The target was a YCII-related domain-containing protein.

Target sequence: MFIIDLIYKVSAEEVDTFLEAHKKYLQENYDNGNFNVSGRKNPRIGGIILAKGNNRELIDHLISSDPFKINNIAAYQVTEFIPTKFAKEFSFFIS

Starting minibinder sequence: SNEVKMVVKILQDLAKFLKKTPEAVEILNELIEKVRGSDDKKEIVKLVNQSLKRVHKVMLRVSDDEDEVYEAADEMNKALDEVQVIVLLQ

Modelled complex:
């Protein structure tokens, strides 16, 4: 699994300009199984996306399509981790 | 197309792995027919993911063996990863 860590490079107002496009991008990736969950950091200095899989090249490709990446809204840091313990109900959503 | 044939093969192999769970096999056979009839690569990935979520719910409901649930989920995720590579990166 991957933690995609977004750090905003611009004001919250500029983030909000692209927020609808970013949400549509997220929904498409929920539907196709690439992303499980995403959310805002508290305080709102960025966001986190939890992505399935073990293919870093696919993750980099997905990031390149994010409206926040295309419009220089956020910097991205990617951490891979190997889930070794999880609730049974999450088995398909954890990889 | 070659991509559709490759995806069908992956799903058929998954159905063989899950052969002891008839409801799961039924979902996968329905999915195979939808994939064969599809000409939209992005739609194929969505159909596969949606069907595998349904299979996962079946496994949680019908399996008394926790390891069976984990093994089925692992095989389903391998299948989805292969489908994503075939369809989204080619």
């Amino acid at each position: 699994m991957f933690i995609i860590d977004l750090i905003y490079k611009v004001s919250a107002e500029e983030v909000d300009t692209f927020l609808e496009a970013h949400k549509k991008y997220l929904q498409e990736n929920y539907d196709n199984g690439n992303f499980n969950v995403s959310g805002r950091k508290n305080p709102r200095i960025g966001g986190i996306i939890l992505a399935k899989g073990n293919n870093r090249e696919l993750i980099d490709h997905l990031i390149s399509s994010d409206p926040f990446k295309i419009n220089n809204i956020a910097a991205y840091q990617v951490t891979e981790f190997i889930p070794t313990k999880f609730a049974k109900e999450f088995s398909f959503f954890i990889s | 197309s070659n991509e559709v044939k490759m995806v069908v093969k992956i799903l058929q192999d998954l159905a063989k792995f899950l052969k002891k769970t008839p409801e799961a096999v039924e979902i996968l056979n329905e999915l195979i027919e939808k994939v064969r009839g599809s000409d939209d690569k992005k739609e194929i990935v969505k159909l596969v993911n949606q069907s595998l979520k349904r299979v996962h719910k079946v496994m949680l409901r019908v399996s008394d063996d926790e390891d069976e649930v984990y093994e089925a989920a692992d095989e389903m995720n391998k299948a989805l990863d292969e489908v994503q590579v075939i369809v989204l990166l080619q």

Every structure and binding outcome here came from prediction, and nothing was measured.

Step 1 was G37A+Q84K. Binder G37, in helix 2, had no stable contact, while Q84, in helix 4, hydrogen-bonded to target N34 and the N32 backbone. The variant scored above the start and became the parent sequence. K84 kept the N34 bond, moved its backbone bond to G33 and lay against N34 and L58. Lysine's long, amine-tipped chain probably suited this mixed polar and nonpolar patch, though its effect was not separated from that of A37, which made no contact.

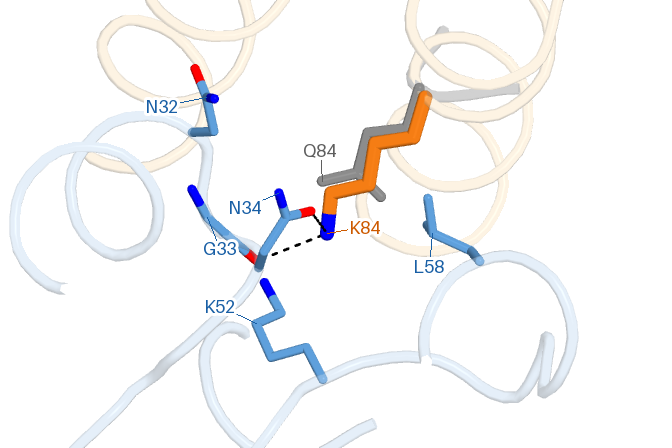
Q84K beside target N32, G33, N34 and L58, with the old side chain gray, the new one orange and target residues blue. Throughout, dashed lines are the polar contacts of just the one model drawn; only those that persist from model to model count as bonds in the text.

Step 2, E66D+D81E+K84I, altered helix 4. Binder E66 formed a salt bridge with target K88, D81 grazed G53, N54 and S95, and K84 engaged G33, N34 and L58. The modelled interaction was about as strong, and the parent sequence stayed. D66 kept the bridge, E81 bonded to the target's N55 backbone, and I84 retained only L58. Polar contacts gained and lost may have cancelled.

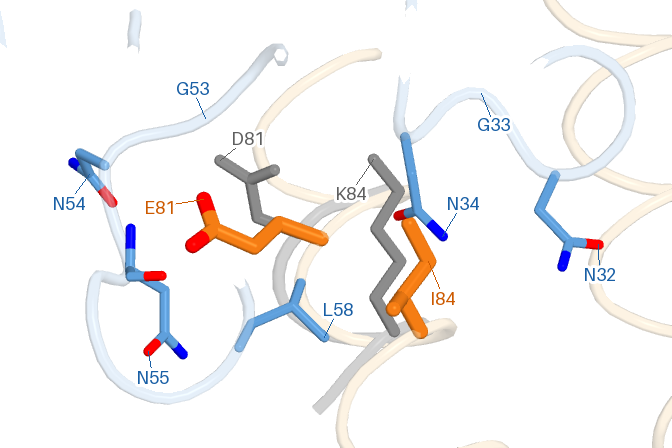
K84I and D81E with target G33, N34, N55 and L58.

In step 3, E71R reversed the charge of a helix 4 residue with no lasting target contact. It scored level with the parent sequence and was dropped. R71 found no partner either, which probably made its charge unimportant.

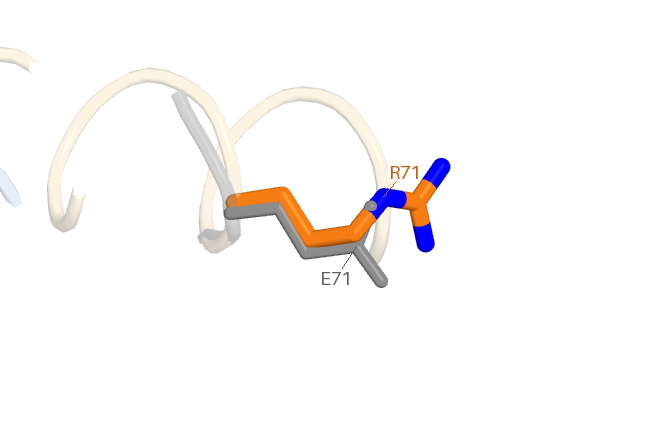
E71R, with no target residue near enough to draw.

Step 4 combined N2L+K57M, at binder positions in helices 1 and 3 that did not engage the target. The score hardly moved, and the pair was not kept. Both new nonpolar side chains also stayed out of the interface.

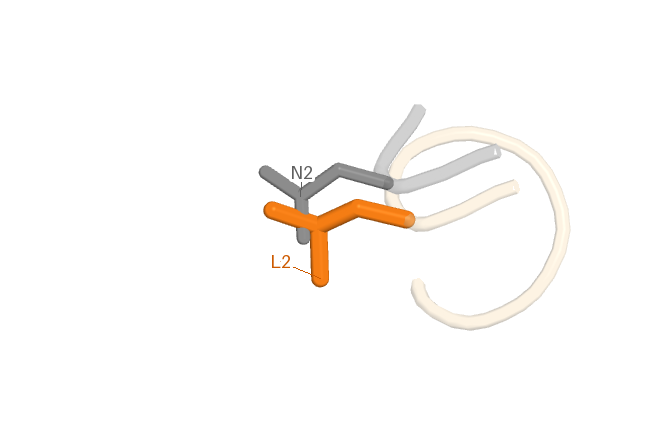
N2L, with no target residue in drawing range.

Step 5 tried K57M alone, replacing the same unengaged lysine. Again the variant tied with the parent sequence, which stayed. M57 made no contact, and as in step 4, binder H56 stopped resting on target S91 at no evident cost.

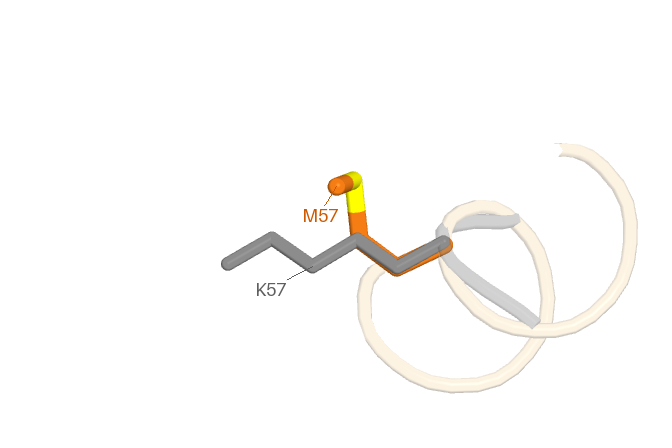
K57M, with no target residue close enough to show.

Step 6 was N2L+K57M+L89N. Of these binder residues only L89, in the terminal loop, touched the target, at L58 and H61. The modelled interaction got stronger, and all three substitutions entered the parent sequence. N89 had no stable contact, and binder Q90 took over at L58. In helix 3, K46 gained a salt bridge to target D31 and N49 a bond to the Y30 backbone, while binder E66 lost its bridge and K84 lost G33 and L58. Comparison with step 4 pointed to L89N, which may have let the binder settle into a better position for helix 3.

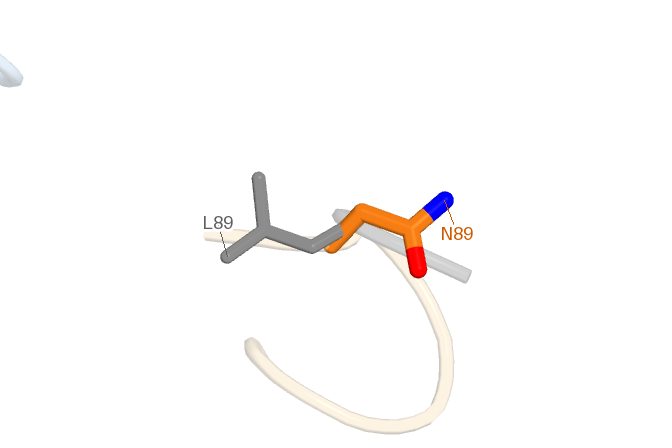
L89N, with the old binder laid onto the new pose and no target residue near enough to draw.

Step 7 introduced H56N+Q90Y. Binder H56, in helix 3, bonded to the target's E89 backbone and lay against S91 and F92, while Q90 touched L58. The pair scored below the parent sequence and was discarded. N56 kept F92 but bonded to S91 in place of E89, and Y90 added a bond to N34. Losing histidine's ring and reach may have outweighed that gain.

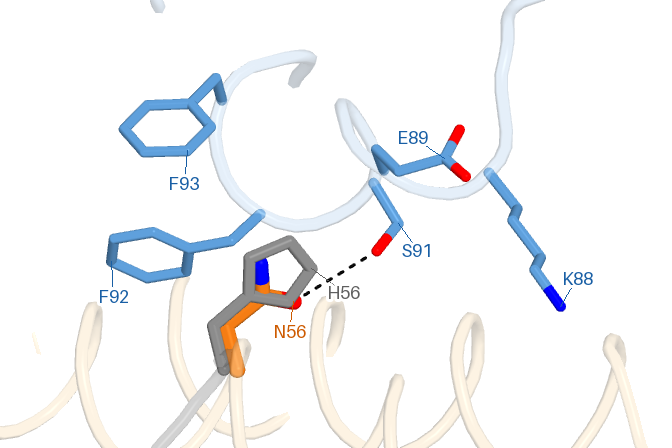
H56N with target E89, S91, F92 and F93.

In step 8, M76L+L80I changed two helix 4 residues: M76 rested on target F92, and L80 brushed N32, K52 and F92. The modelled interaction weakened, so neither was kept. L76 still met F92, I80 brushed only F92, and binder N49 lost its bond to target Y30. The new branching may have fitted less well around the phenyl ring.

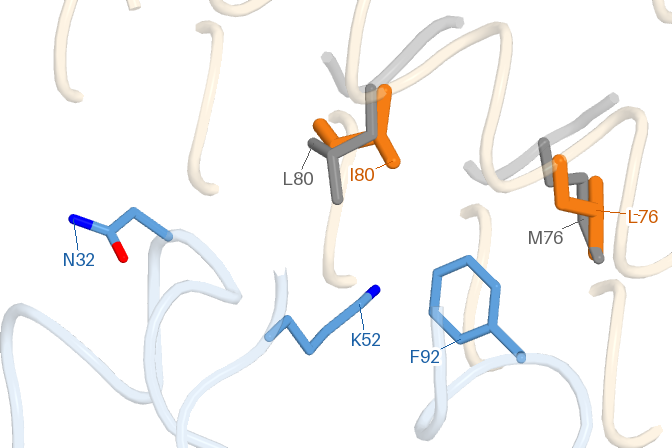
M76L and L80I with target N32, K52 and F92.

Step 9 was T21V+Y70F+A73G. Binder T21 sat in a loop outside the interface, while in helix 4, Y70 touched target F86, K88 and S91, and A73 touched S91 and F92. This variant scored below the parent sequence and was dropped. F70 kept tyrosine's contacts and V21 made none, but G73 scarcely reached F92. The lost methyl group and glycine's poor helix propensity were plausible causes, though A73G was not isolated.

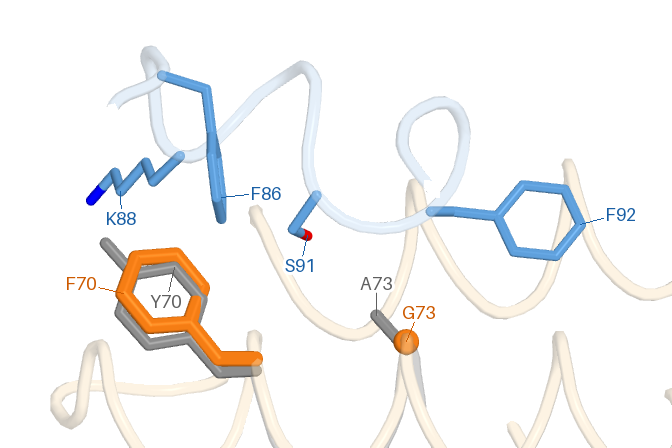
Y70F and A73G with target F86, K88, S91 and F92.

Step 10, L60K, replaced a helix 3 leucine that lay against target K88 and E89. The modelled interaction became far weaker, and leucine stayed. K60 only skimmed E89. Leucine probably covered the aliphatic stems of those charged residues, whereas lysine gave up that packing and brought a positive charge near K88.

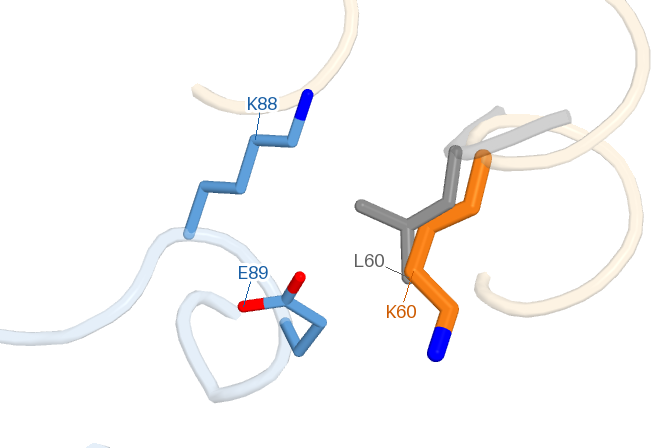
L60K with target K88 and E89.

Step 11 made K42R+H56M+V69I. Binder K42 (helix 3) lightly touched target E28, V69 (helix 4) grazed K88 and S91, and H56 engaged E89, S91 and F92. It scored below the parent sequence and was set aside. R42 and I69 remained marginal, while M56 kept only F92. Methionine's side chain cannot donate the hydrogen bond to the E89 backbone, which may explain the decline.

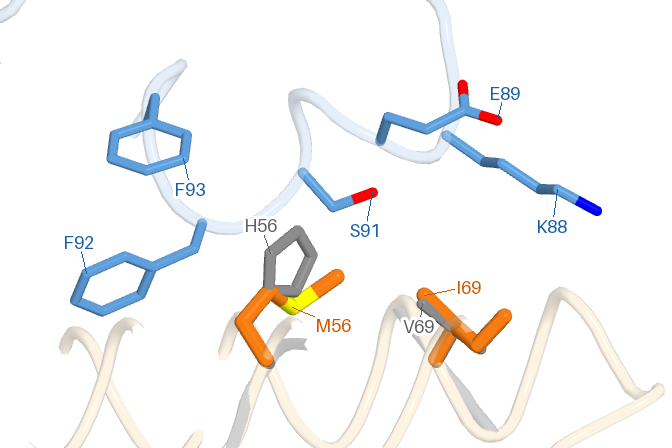
H56M and V69I with target K88, E89, S91 and F92.

Step 12 was K46R+Y70K. Binder K46 formed a salt bridge with target D31, and Y70 lay across F86, K88 and S91. The modelled interaction was essentially unchanged, and the parent sequence stayed. R46 touched D31 without the bridge, K70 touched only F86, and binder H56 gained target F93. The lost contacts were apparently either minor or compensated.

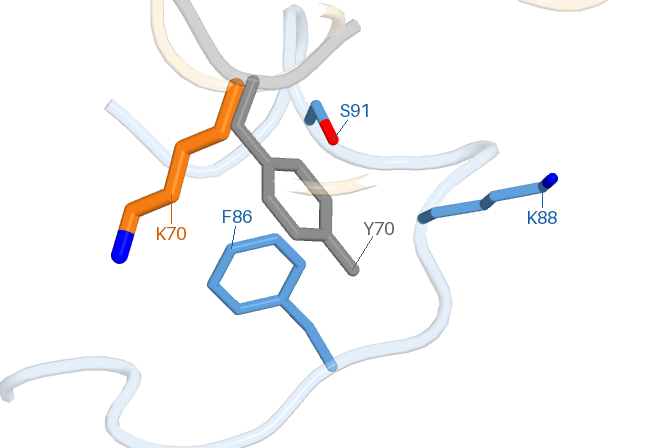
Y70K with target F86, K88 and S91.

In step 13, R54K+Y70I+D74E replaced the same tyrosine along with two binder residues, in helices 3 and 4, that had no stable contacts. The variant scored on a par with the parent sequence and was not adopted. I70 kept only target F86, and K54 and E74 stayed unengaged, suggesting that position 70 did not need a ring.

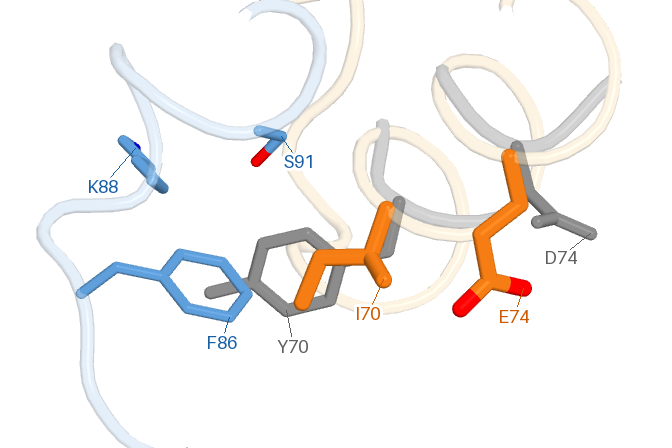
Y70I and D74E with target F86, K88 and S91.

Step 14 tried L52I+A73Y+Q90F. Binder L52, in helix 3, touched target F92, A73 touched S91 and F92, and Q90 touched L58. It scored far below the parent sequence and was rejected. The binder could not be placed reliably, so its new contacts were unknown. A tyrosine crowding F92 where alanine had fitted was a plausible cause, but the other substitutions could have contributed.

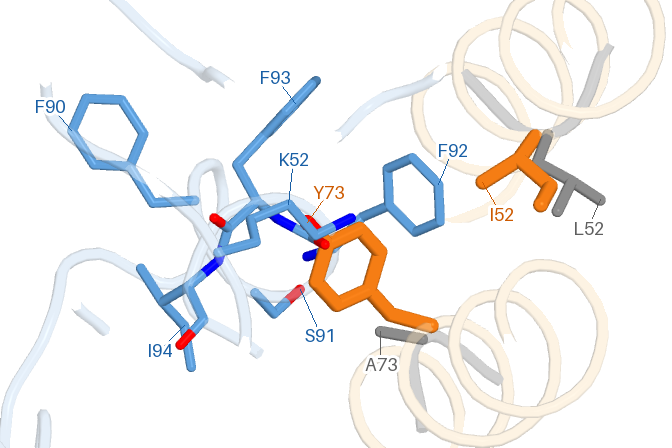
A73Y and L52I, with the variant laid onto the earlier design's pose, near target K52, S91, F92 and F93.

Step 15 tested Y70I alone, at the binder position facing target F86, K88 and S91. The modelled interaction held steady, and the parent sequence kept tyrosine. I70 again reached only F86, further evidence that the ring's contacts with K88 and S91 were dispensable.

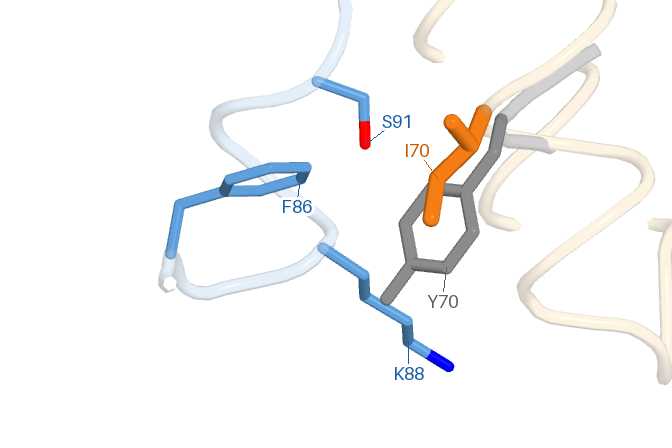
Y70I with target F86, K88 and S91.

Step 16 was A73G+N77D, in helix 4. Binder A73 sat against target S91 and F92, while N77 lay on F92 and hydrogen-bonded to its backbone and to K52. The variant scored far below the parent sequence and was discarded. No dependable bound arrangement emerged. Aspartate lacks the amide that can donate to a backbone carbonyl, and glycine removes a methyl group, so both may have loosened the hold on F92.

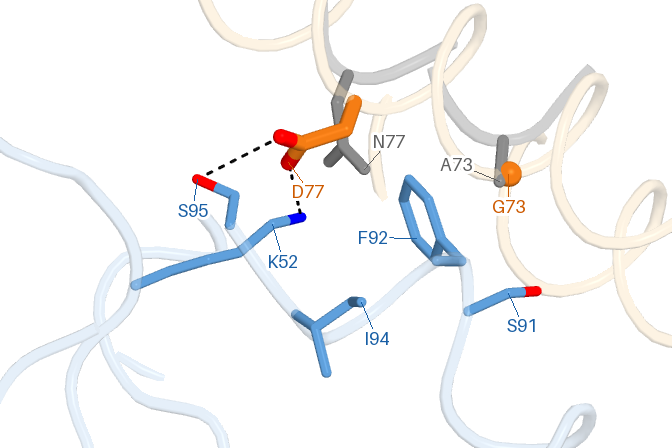
N77D and A73G with target K52, S91, F92 and S95.

Step 17 paired H56W+K84N. Binder H56 engaged target E89, S91 and F92, and K84 bonded to N34. The modelled interaction got weaker, and the pair was dropped. W56 kept the E89 backbone bond and spread onto F93, N84 bonded to the N32 backbone in place of N34, and binder K53 lost F92. Tryptophan may have displaced K53, or the shorter residue at 84 may have been responsible.

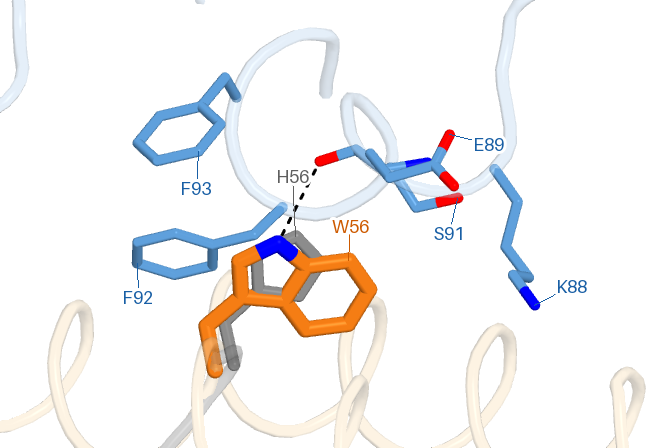
H56W with target E89, S91, F92 and F93.

Step 18, V87M, changed a helix 4 residue with no persistent target contact. It scored above the parent sequence and was carried forward. M87 made no stable contact either, although binder E66 regained its salt bridge with target K88. The contacts did not explain how the substitution produced the gain.

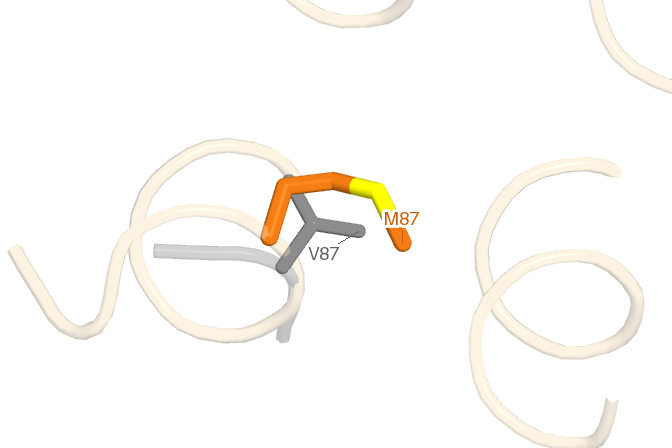
V87M, with no target residue close enough to draw.

The best design carried N2L+G37A+K57M+Q84K+V87M+L89N and scored far above the start, with a confidently predicted interface.

Final sequence: SLEVKMVVKILQDLAKFLKKTPEAVEILNELIEKVRASDDKKEIVKLVNQSLKRVHMVMLRVSDDEDEVYEAADEMNKALDEVKVIMLNQ

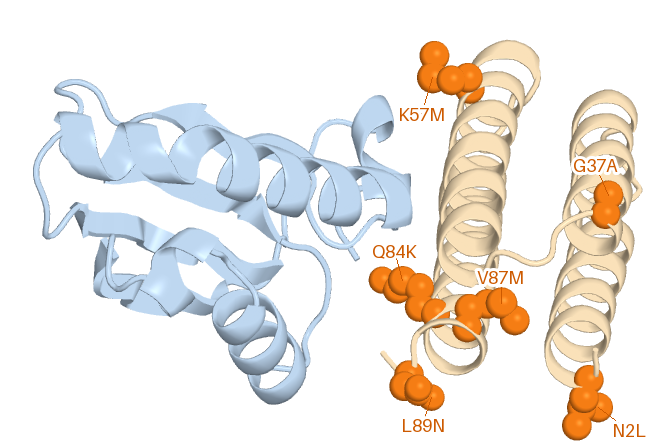
The final complex, with the target pale blue, the binder pale orange and side chains that differ from the start as orange spheres.

The predictions favored a binder whose helices 3 and 4 enclosed target F92, using nonpolar L52 and M76, the long chain of K53 and a small alanine at 73. Binder H56 and N77 combined packing there with hydrogen bonds to the target backbone. On one side, leucine at binder position 60 covered target K88 and E89, and acidic E66 paired with K88. On the other, binder V45, K46 and N49 met target Y30 to N32, while long polar side chains at 84 and 90 bonded to N34. Asparagine was preferred to leucine at binder position 89 and methionine to valine at 87, whereas positions 57, 70 and 71 tolerated change.

The clearest thing to avoid was lysine at binder position 60. On the evidence of combined substitutions only, the predictions also disfavored glycine or a bulky ring at 73, aspartate at 77, replacing H56, and M76L together with L80I.